# Fitting a nanobody to the strand and helices of a RelE/ParE protein

An exposed strand edge offers backbone hydrogen bonds, but only to a partner whose side chains fit the surface beside it. The site on this target, a RelE/ParE family plasmid stabilization protein from Lactobacillaceae, posed that problem: a strand next to helices, with greasy and charged groups close together.

Target sequence: MTSEKYQIRFKGAAKQDITSLYNYLKQQFGSQVAHQKVNDLQDSISKLSNLSGLGRDASELSEVLTGYHYLHLTKNTVFYQILSNESRVEILRIYSNRMDVLEHLLSDFTDYDHNE

Starting nanobody, the binder: EVQLVESGGGLVQPGGSLRLSCAASGVLLSIFPVGWFRQAPGKGREFVATHRREDGGVRTNYADSVKGRFTISRDNAGNSVYLQMNSLRAEDTAVYYCLFTDNLNSDDPEEYDYWGQGTQVTVSS

Co-folded model of the target and the binder:
Amino acid sequence: MTSEKYQIRFKGAAKQDITSLYNYLKQQFGSQVAHQKVNDLQDSISKLSNLSGLGRDASELSEVLTGYHYLHLTKNTVFYQILSNESRVEILRIYSNRMDVLEHLLSDFTDYDHNE
Amino acid sequence: EVQLVESGGGLVQPGGSLRLSCAASGVLLSIFPVGWFRQAPGKGREFVATHRREDGGVRTNYADSVKGRFTISRDNAGNSVYLQMNSLRAEDTAVYYCLFTDNLNSDDPEEYDYWGQGTQVTVSS
């Protein structure tokens, strides 16, 4: 394993988000569509291993989101953090673009400093 | 809660075959790297096989001791992982664990932190 790629780790909330997305898609469109859409999403997220800066700096949405990034995809917005010293991207949340993504980001990440 | 449950273990004679299965709940296992590790009595955890999606296909790795005899695979329609074990030997006797990592592109067996309960495989004449 070389240091040329970033590792991509799903945090607990993001694991739940993609599970919920799969279950929703399966219920609405069947297993085949659900698998395809989740695989497409994974493929898009996996591009961050070589291009961790592919998304946008979340501070452009609000100063309180400084230090985070987001990747705006066709149907979903992926919220993540780059840990450059560890060559790791951490996937924090996956939102549907049908929701008010900024409102949810502010609610999820700005109430209080957790652990600091 | 995430749970991994292994099945398919048992007693088999040398040269025989077994197929292990792993089922998951609480996580969509299909997108994460998965693997099989084993632990013989009094020994440390030993890597057996891993399987992950990668651009353009699938990446598998095997411990040298099982290459050509064991095959890791998945059920694409569900959260199931399999280990086909052929040409079994006495040294394959161990508890076999299904594991996954939430690190999508990990090739490091040490990053597989989510363990199942294990299933006993005993190869004995």
């Amino acid at each position: 394993m070389t240091s040329e790629k970033y590792q991509i780790r799903f945090k607990g909330a993001a694991k739940q988000d993609i599970t919920s997305l799969y279950n929703y898609l399966k219920q609405q469109f069947g297993s085949q569509v659900a698998h395809q859409k989740v695989n497409d999403l994974q493929d898009s997220i996996s591009k961050l291993s070589n291009l961790s800066g592919l998304g946008r700096d979340a501070s452009e949405l609000s100063e309180v989101l400084t230090g985070y990034h987001y990747l705006h995809l066709t149907k979903n917005t992926v919220f993540y953090q780059i840990l450059s010293n560890e060559s790791r991207v951490e996937i924090l949340r996956i939102y549907s673009n049908r929701m008010d993504v900024l409102e949810h980001l502010l609610s999820d990440f700005t109430d209080y400093d957790h652990n600091e | 809660e995430v749970q991994l449950v292994e099945s398919g273990g048992g007693l088999v004679q040398p040269g025989g075959s077994l197929r292990l299965s792993c089922a998951a709940s609480g996580v969509l296992l299909s997108i994460f790297p998965v693997g099989w590790f084993r632990q013989a009595p009094g020994k440390g955890r030993e890597f057996v096989a891993t399987h992950r999606r990668e651009d353009g296909g699938v990446r598998t790795n095997y411990a040298d001791s099982v290459k050509g005899r064991f095959t890791i695979s998945r059920d694409n329609a569900g959260n199931s992982v399999y280990l086909q074990m052929n040409s079994l030997r006495a040294e394959d006797t161990a508890v076999y664990y299904c594991l996954f990592t939430d690190n999508l592109n990990s090739d490091d067996p040490e990053e597989y932190d989510y363990w199942g309960q294990g299933t006993q495989v005993t190869v004995s004449s």

All structures and outcomes here were computed, and nothing was measured. Numbering runs sequentially along each chain, without an antibody scheme. A script chose the mutations, and each round was built on and compared with the best design so far.

## The strand edge and nearby helices

Round 1 put tyrosine in place of Leu104, a CDR3 residue that made a backbone hydrogen bond with the target's Ile8 and rested against Ile8 and Phe10. Predicted binding fell sharply, and no reliable bound arrangement emerged. A large, polar-tipped ring probably did not fit this greasy spot.

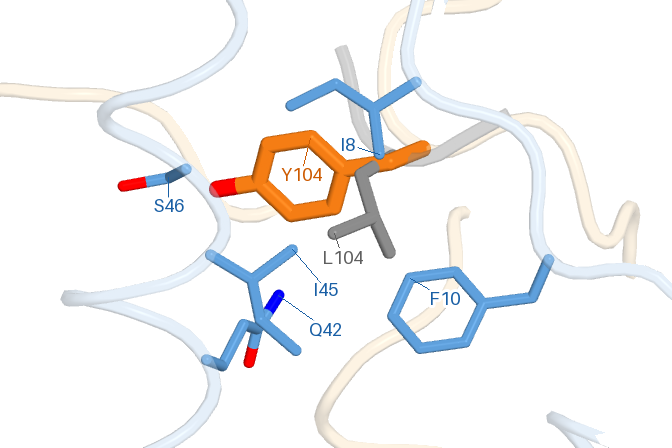
Tyrosine in place of Leu104 near the target's Ile8 and Phe10, with the old side chain gray, the new one orange and target residues blue. Only one of the repeated predictions is pictured each time, with dashes for its possible hydrogen bonds; some don't hold up in repeat predictions, and the text doesn't count them.

Round 2 combined histidine in place of Leu104 with histidine in place of Arg53. That CDR2 arginine touched the target's Asn39, hydrogen-bonded to Gln42 and formed a salt bridge with Asp43. The predicted effect was strongly negative. His104 kept leucine's contacts and reached the target's Gln42 and Ser46, while His53 traded the salt bridge for a hydrogen bond. Either mutation could have been responsible.

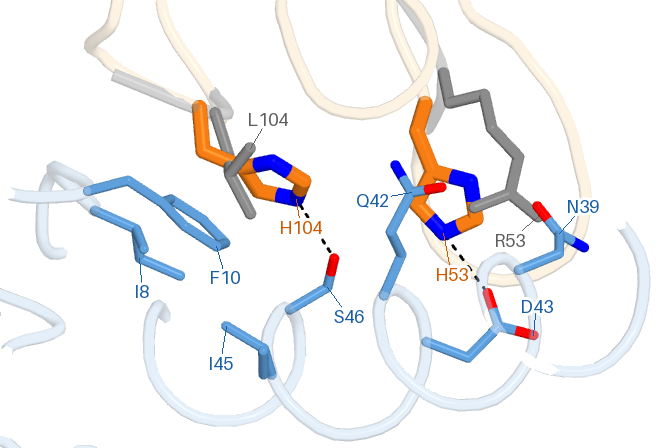
Histidines in place of Leu104 and Arg53, with the target's Ile8, Phe10, Gln42 and Asp43.

Round 3 tried tyrosine in place of Phe32, which lay in CDR1 against the target's Phe10 and Lys15. The modelled grip loosened. The ring kept both neighbors, so the added hydroxyl may have been costly to bury.

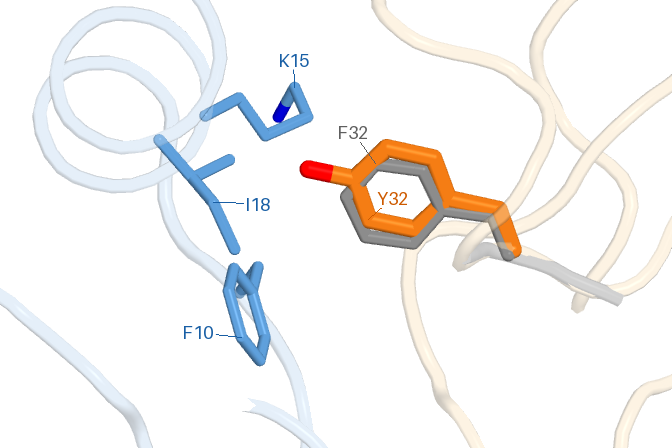
Tyrosine in place of Phe32, beside the target's Phe10, Lys15 and Ile18.

Round 4 placed isoleucine at both Asp102 and Ser106 in CDR3. The aspartate formed salt bridges with the target's Arg9 and Lys15 and a backbone hydrogen bond with Phe10, while the serine only grazed Gln7. Predicted binding declined. Ile106 met the target's Gln7 and Arg9, but Ile102 lost those polar links, and the binder shifted, pulling its Ile31 off the target's Phe10 and Ile18. That rearrangement could not be assigned to one mutation.

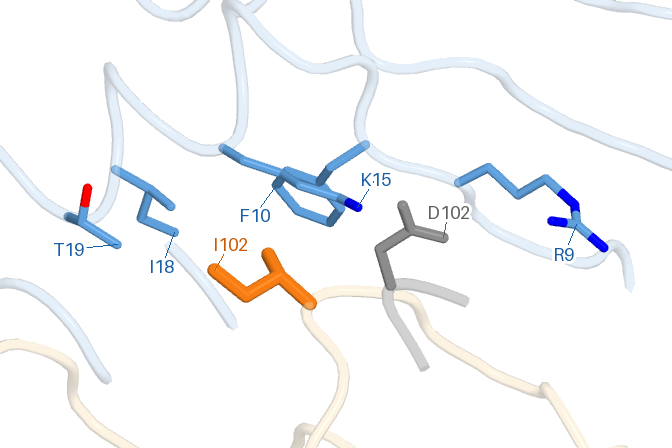
Isoleucine in place of Asp102, near the target's Arg9, Phe10 and Lys15.

Round 5 introduced glutamine in place of Phe32 and proline in place of Leu28, a CDR1 residue that touched the target's Tyr22 and Val38 and hydrogen-bonded to Thr19 through its backbone. The computed effect was severely negative, leaving no trustworthy complex. Proline cannot donate a backbone hydrogen bond and glutamine is polar, so both were plausible causes.

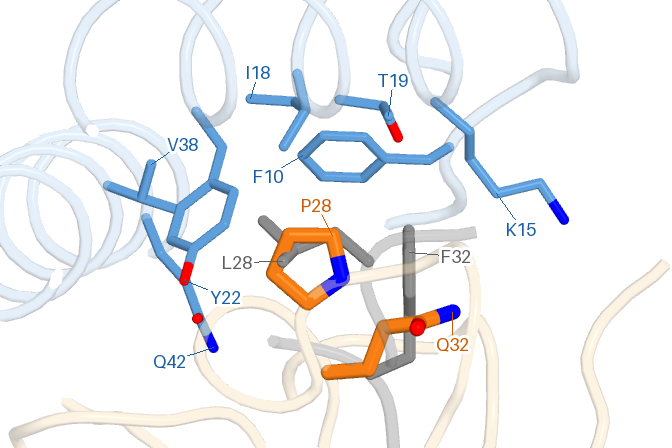
Proline in place of Leu28 and glutamine in place of Phe32, with the target's Phe10, Lys15, Thr19 and Tyr22.

Round 6 set valine in place of Leu104, against the target's Ile8 and Phe10. The predicted grip stayed about the same, and leucine was retained. Valine preserved the contacts and backbone bond, suggesting that a smaller aliphatic group was enough.

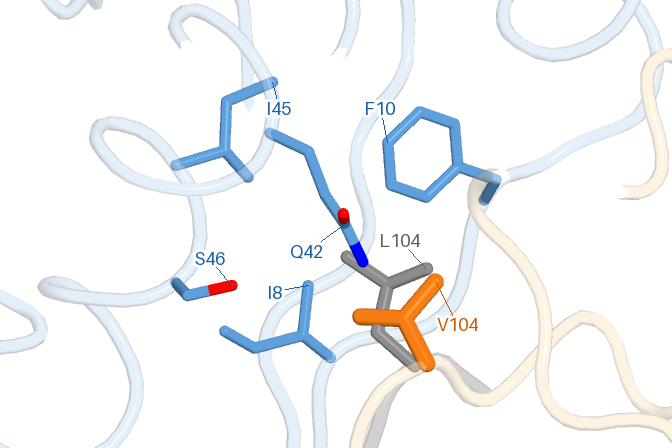
Valine in place of Leu104, beside the target's Ile8 and Phe10.

## Loop positions around the rim

Round 7 used aspartate in place of Ser106, which brushed the target's Gln7, and alanine in place of Asp107, which had no lasting contact. Predicted binding went down. Neither new residue engaged the target, and the binder's distant Leu28 lost touch with the target's Val38. The cause was unclear.

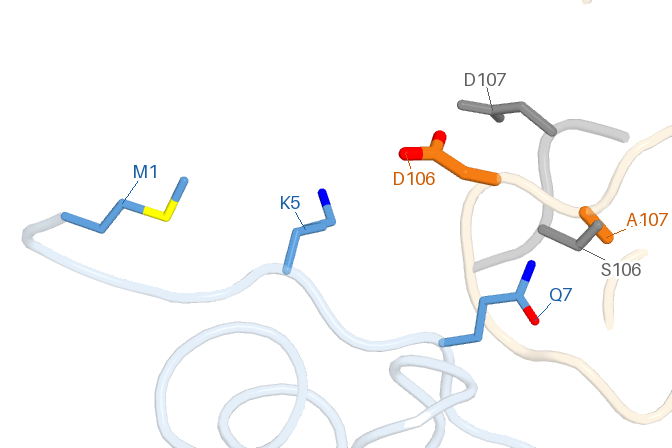
Aspartate in place of Ser106 and alanine in place of Asp107, near the target's Met1, Lys5 and Gln7.

Round 8 put glycine in place of Asp55 in CDR2 and asparagine in place of Glu110 in CDR3, neither of which consistently touched the target. The predicted effect was positive, and both mutations were carried forward. The replacements also stayed clear of the target, so contacts did not explain the gain. Reduced negative charge or altered loop shape might have contributed.

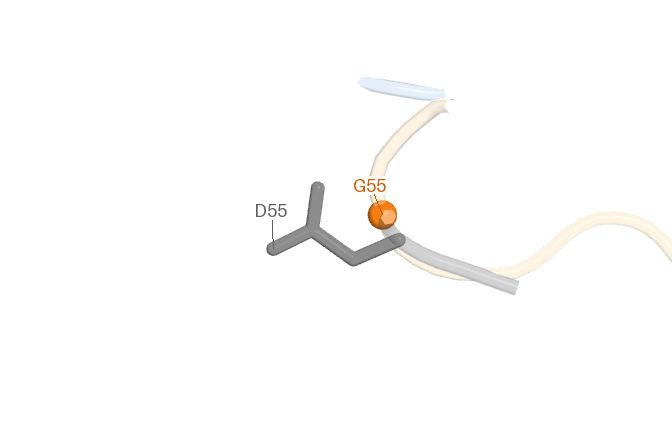
Glycine in place of Asp55, with no target residue close enough to draw.

## Along the strand and across the helical face

Round 9 tried isoleucine in place of Leu104, still seated on the target's Ile8 and Phe10. The modelled grip tightened, making this the best design so far. The contact partners were unchanged. Isoleucine branches close to the backbone, which suits a strand, and it may have combined that preference with the bulk that valine lacked.

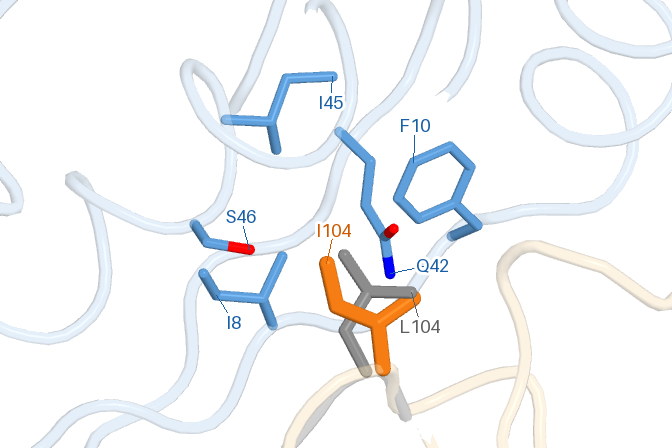
Isoleucine in place of Leu104, against the target's Ile8 and Phe10.

Round 10 placed tyrosine at Asp102, the salt-bridge partner of the target's Arg9 and Lys15. Predicted binding held roughly level, and aspartate stayed. Tyrosine lay against both residues and kept the backbone bond to the target's Phe10. The binder's Asp113 picked up a salt bridge with Arg9, perhaps compensating for the lost charge.

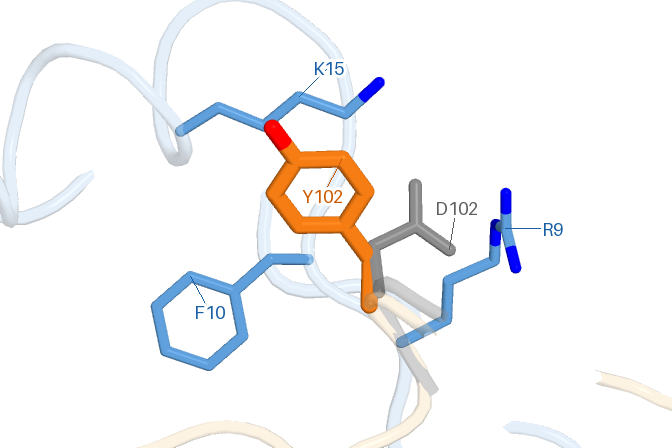
Tyrosine in place of Asp102, with the target's Arg9, Phe10 and Lys15.

Round 11 put glycine in place of Arg53, which reached the target's Asn39, Gln42 and Asp43. The computed effect was negative. Glycine made no lasting contact, and the binder's framework residue Asn76 lost its hydrogen bond to the target's His35. Arginine's reach and charge apparently helped anchor this polar helix.

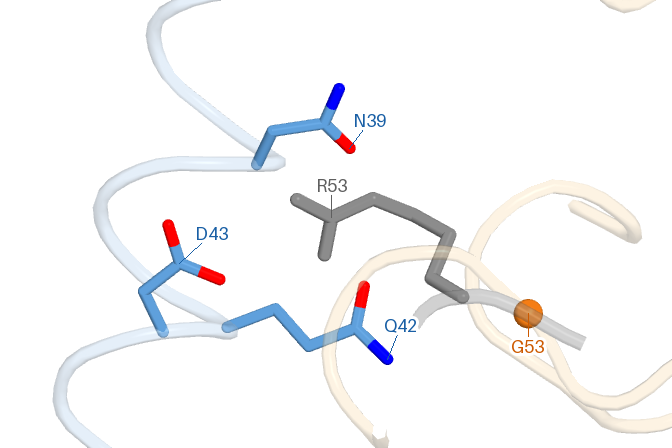
Glycine in place of Arg53, opposite the target's Asn39, Gln42 and Asp43.

Round 12 tested glutamate in place of Asp102, which bridged the target's Arg9 and Lys15 and leaned on Phe10. The predicted hold weakened. Both salt bridges and the backbone bond survived, although the residue now leaned on Lys15 instead. Matching the charge was apparently insufficient, and the longer, more flexible chain may have fitted less well.

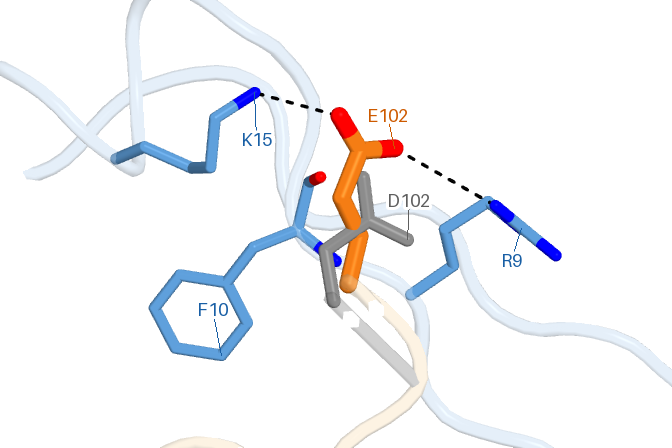
Glutamate in place of Asp102, near the target's Arg9, Phe10 and Lys15.

Round 13 set tyrosine in place of Leu28, beside the target's Tyr22 and Val38. Predicted binding hardly moved, so leucine remained. Tyrosine added contacts with the target's Ile18 and Thr19 and a hydrogen bond to His35, while the binder's Asn76 stopped resting on His35. There seemed to be room for a ring, but no net reward.

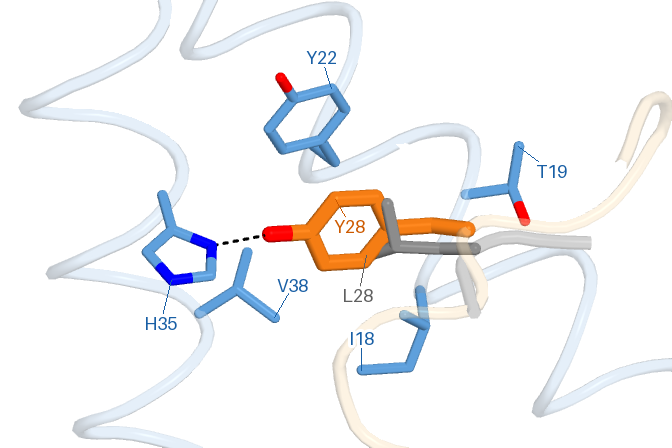
Tyrosine in place of Leu28, among the target's Ile18, Thr19, Tyr22, His35 and Val38.

Round 14 introduced tryptophan in place of Asn105, a CDR3 residue that hydrogen-bonded to the backbone of the target's Tyr6 and Ile8. The predicted effect was strongly negative. Tryptophan lay against the target's Lys5, Ile8, Ser46 and Ser49 and hydrogen-bonded to Ser49, but the bonds to the strand vanished. Asparagine's small amide probably secured the strand edge in a way the bulky ring could not.

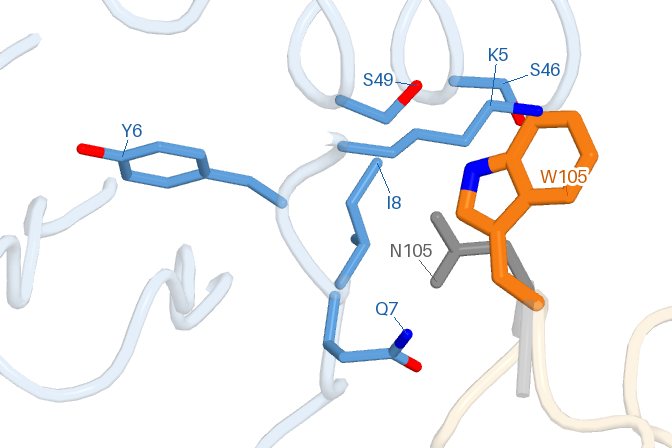
Tryptophan in place of Asn105, with the target's Lys5, Tyr6, Ile8, Ser46 and Ser49.

## CDR1 and its helical neighbors

Round 15 paired valine in place of Gly26, whose backbone hydrogen-bonded to the target's Gln16, with aspartate in place of Ser30, which skimmed His35. The modelled grip slackened. Val26 lost that bond and only grazed the target's Thr19, while Asp30 made glancing contact with His35 and Asn39. Losing glycine's flexibility may have mattered, though neither mutation was tested alone.

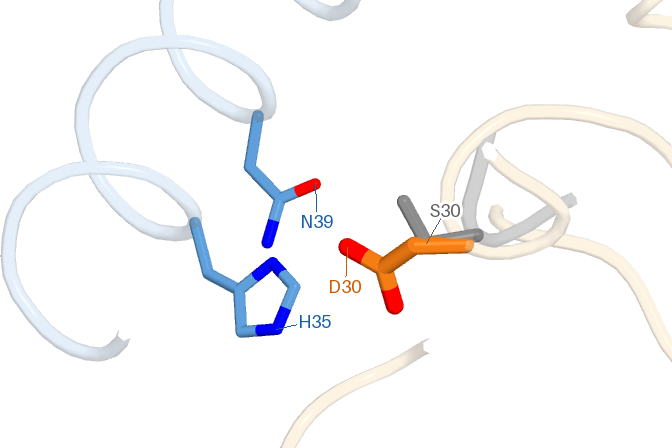
Aspartate in place of Ser30, near the target's His35 and Asn39.

Round 16 put aspartate in place of Phe32, which sat against the target's Phe10 and Lys15. Predicted binding dropped steeply, with no dependable placement of the binder. Despite the nearby lysine, this position seemed to need a nonpolar group, consistent with the tyrosine and glutamine rounds.

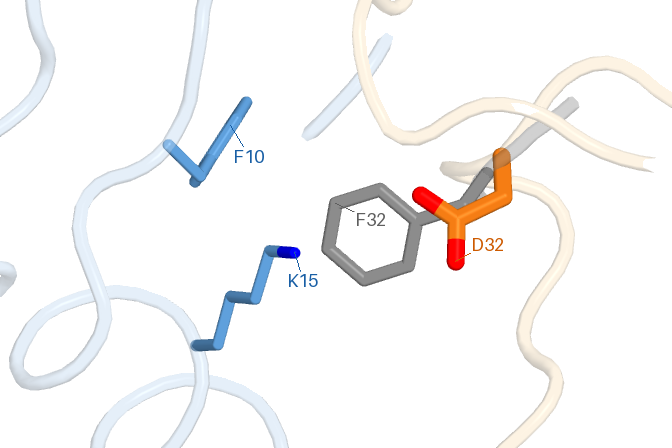
Aspartate in place of Phe32, beside the target's Phe10 and Lys15.

## CDR3 beside the target's Arg9

Round 17 tried alanine in place of Asp102, removing the carboxylate that paired with the target's Arg9 and Lys15. The predicted effect was about neutral, and aspartate was kept. Alanine preserved the backbone bond to the target's Phe10, while the binder's Asn103 and Asp113 formed new polar links to Arg9. As with tyrosine, neighbors apparently covered for the missing charge.

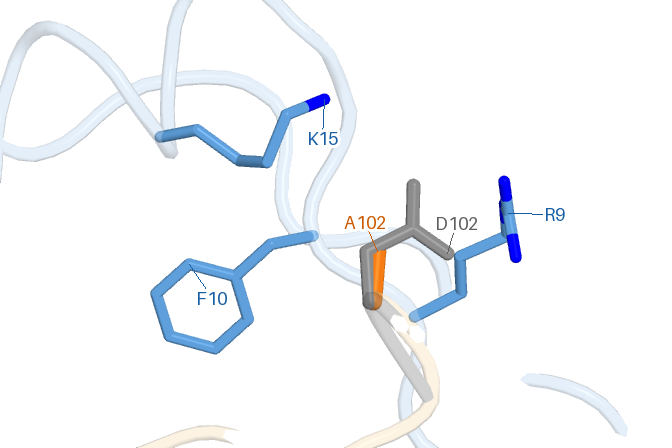
Alanine in place of Asp102, with the target's Arg9, Phe10 and Lys15.

Round 18 placed isoleucine at Asn103, which hydrogen-bonded to the target's Gln7 and the backbone of Ile8. The computed grip strengthened, and the mutation was kept. Isoleucine gave up those bonds and lay against the target's Gln7 and Arg9, while the binder's Glu111 took over hydrogen bonding to Gln7. A strand-favoring side chain probably suited the carbon stems of these polar residues.

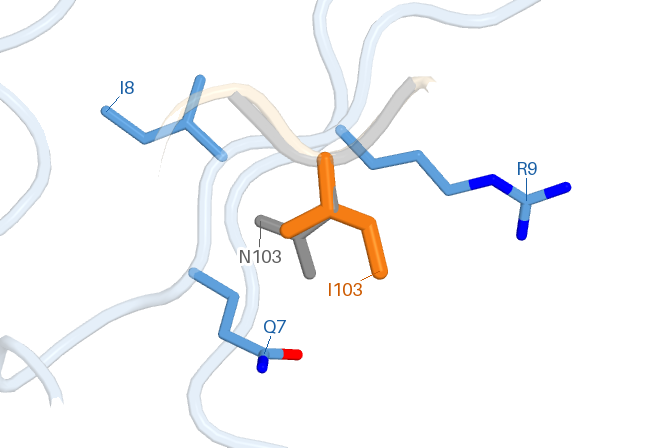
Isoleucine in place of Asn103, beside the target's Gln7, Ile8 and Arg9.

## The whole interface

The best design overall carried Gly55, Ile103, Ile104 and Asn110. Its predicted binding was far better than that of the starting nanobody, and its interface was modelled with confidence.

Final sequence: EVQLVESGGGLVQPGGSLRLSCAASGVLLSIFPVGWFRQAPGKGREFVATHRREGGGVRTNYADSVKGRFTISRDNAGNSVYLQMNSLRAEDTAVYYCLFTDIINSDDPNEYDYWGQGTQVTVSS

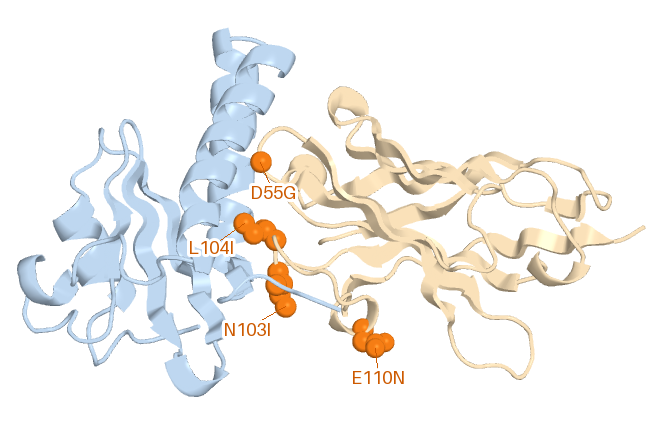
The final complex, with the target pale blue, the binder pale orange and side chains that differ from the start as orange spheres.

The predictions favored a CDR3 running along the target's strand, with backbone hydrogen bonds from binder positions 102 and 104, isoleucines at 103 and 104, and asparagine at 105. Position 102 accepted aspartate, alanine or tyrosine, so its charge appeared optional. Around the target's Phe10, the models favored the binder's nonpolar Phe32, alongside Ile31, which was never varied. On the helices, they favored arginine at binder position 53 facing the target's Asp43, and accepted leucine or tyrosine at 28. Glycine at 55 and asparagine at 110 were supported only as a pair.

The predictions argued against added polarity at binder position 32, a polar ring at 104, tryptophan at 105, glutamate at 102 and stripping the side chain from 53. Extra contacts alone did not ensure better predicted binding, and the preferred design kept its bonds to the strand edge while fitting branched, nonpolar side chains beside them.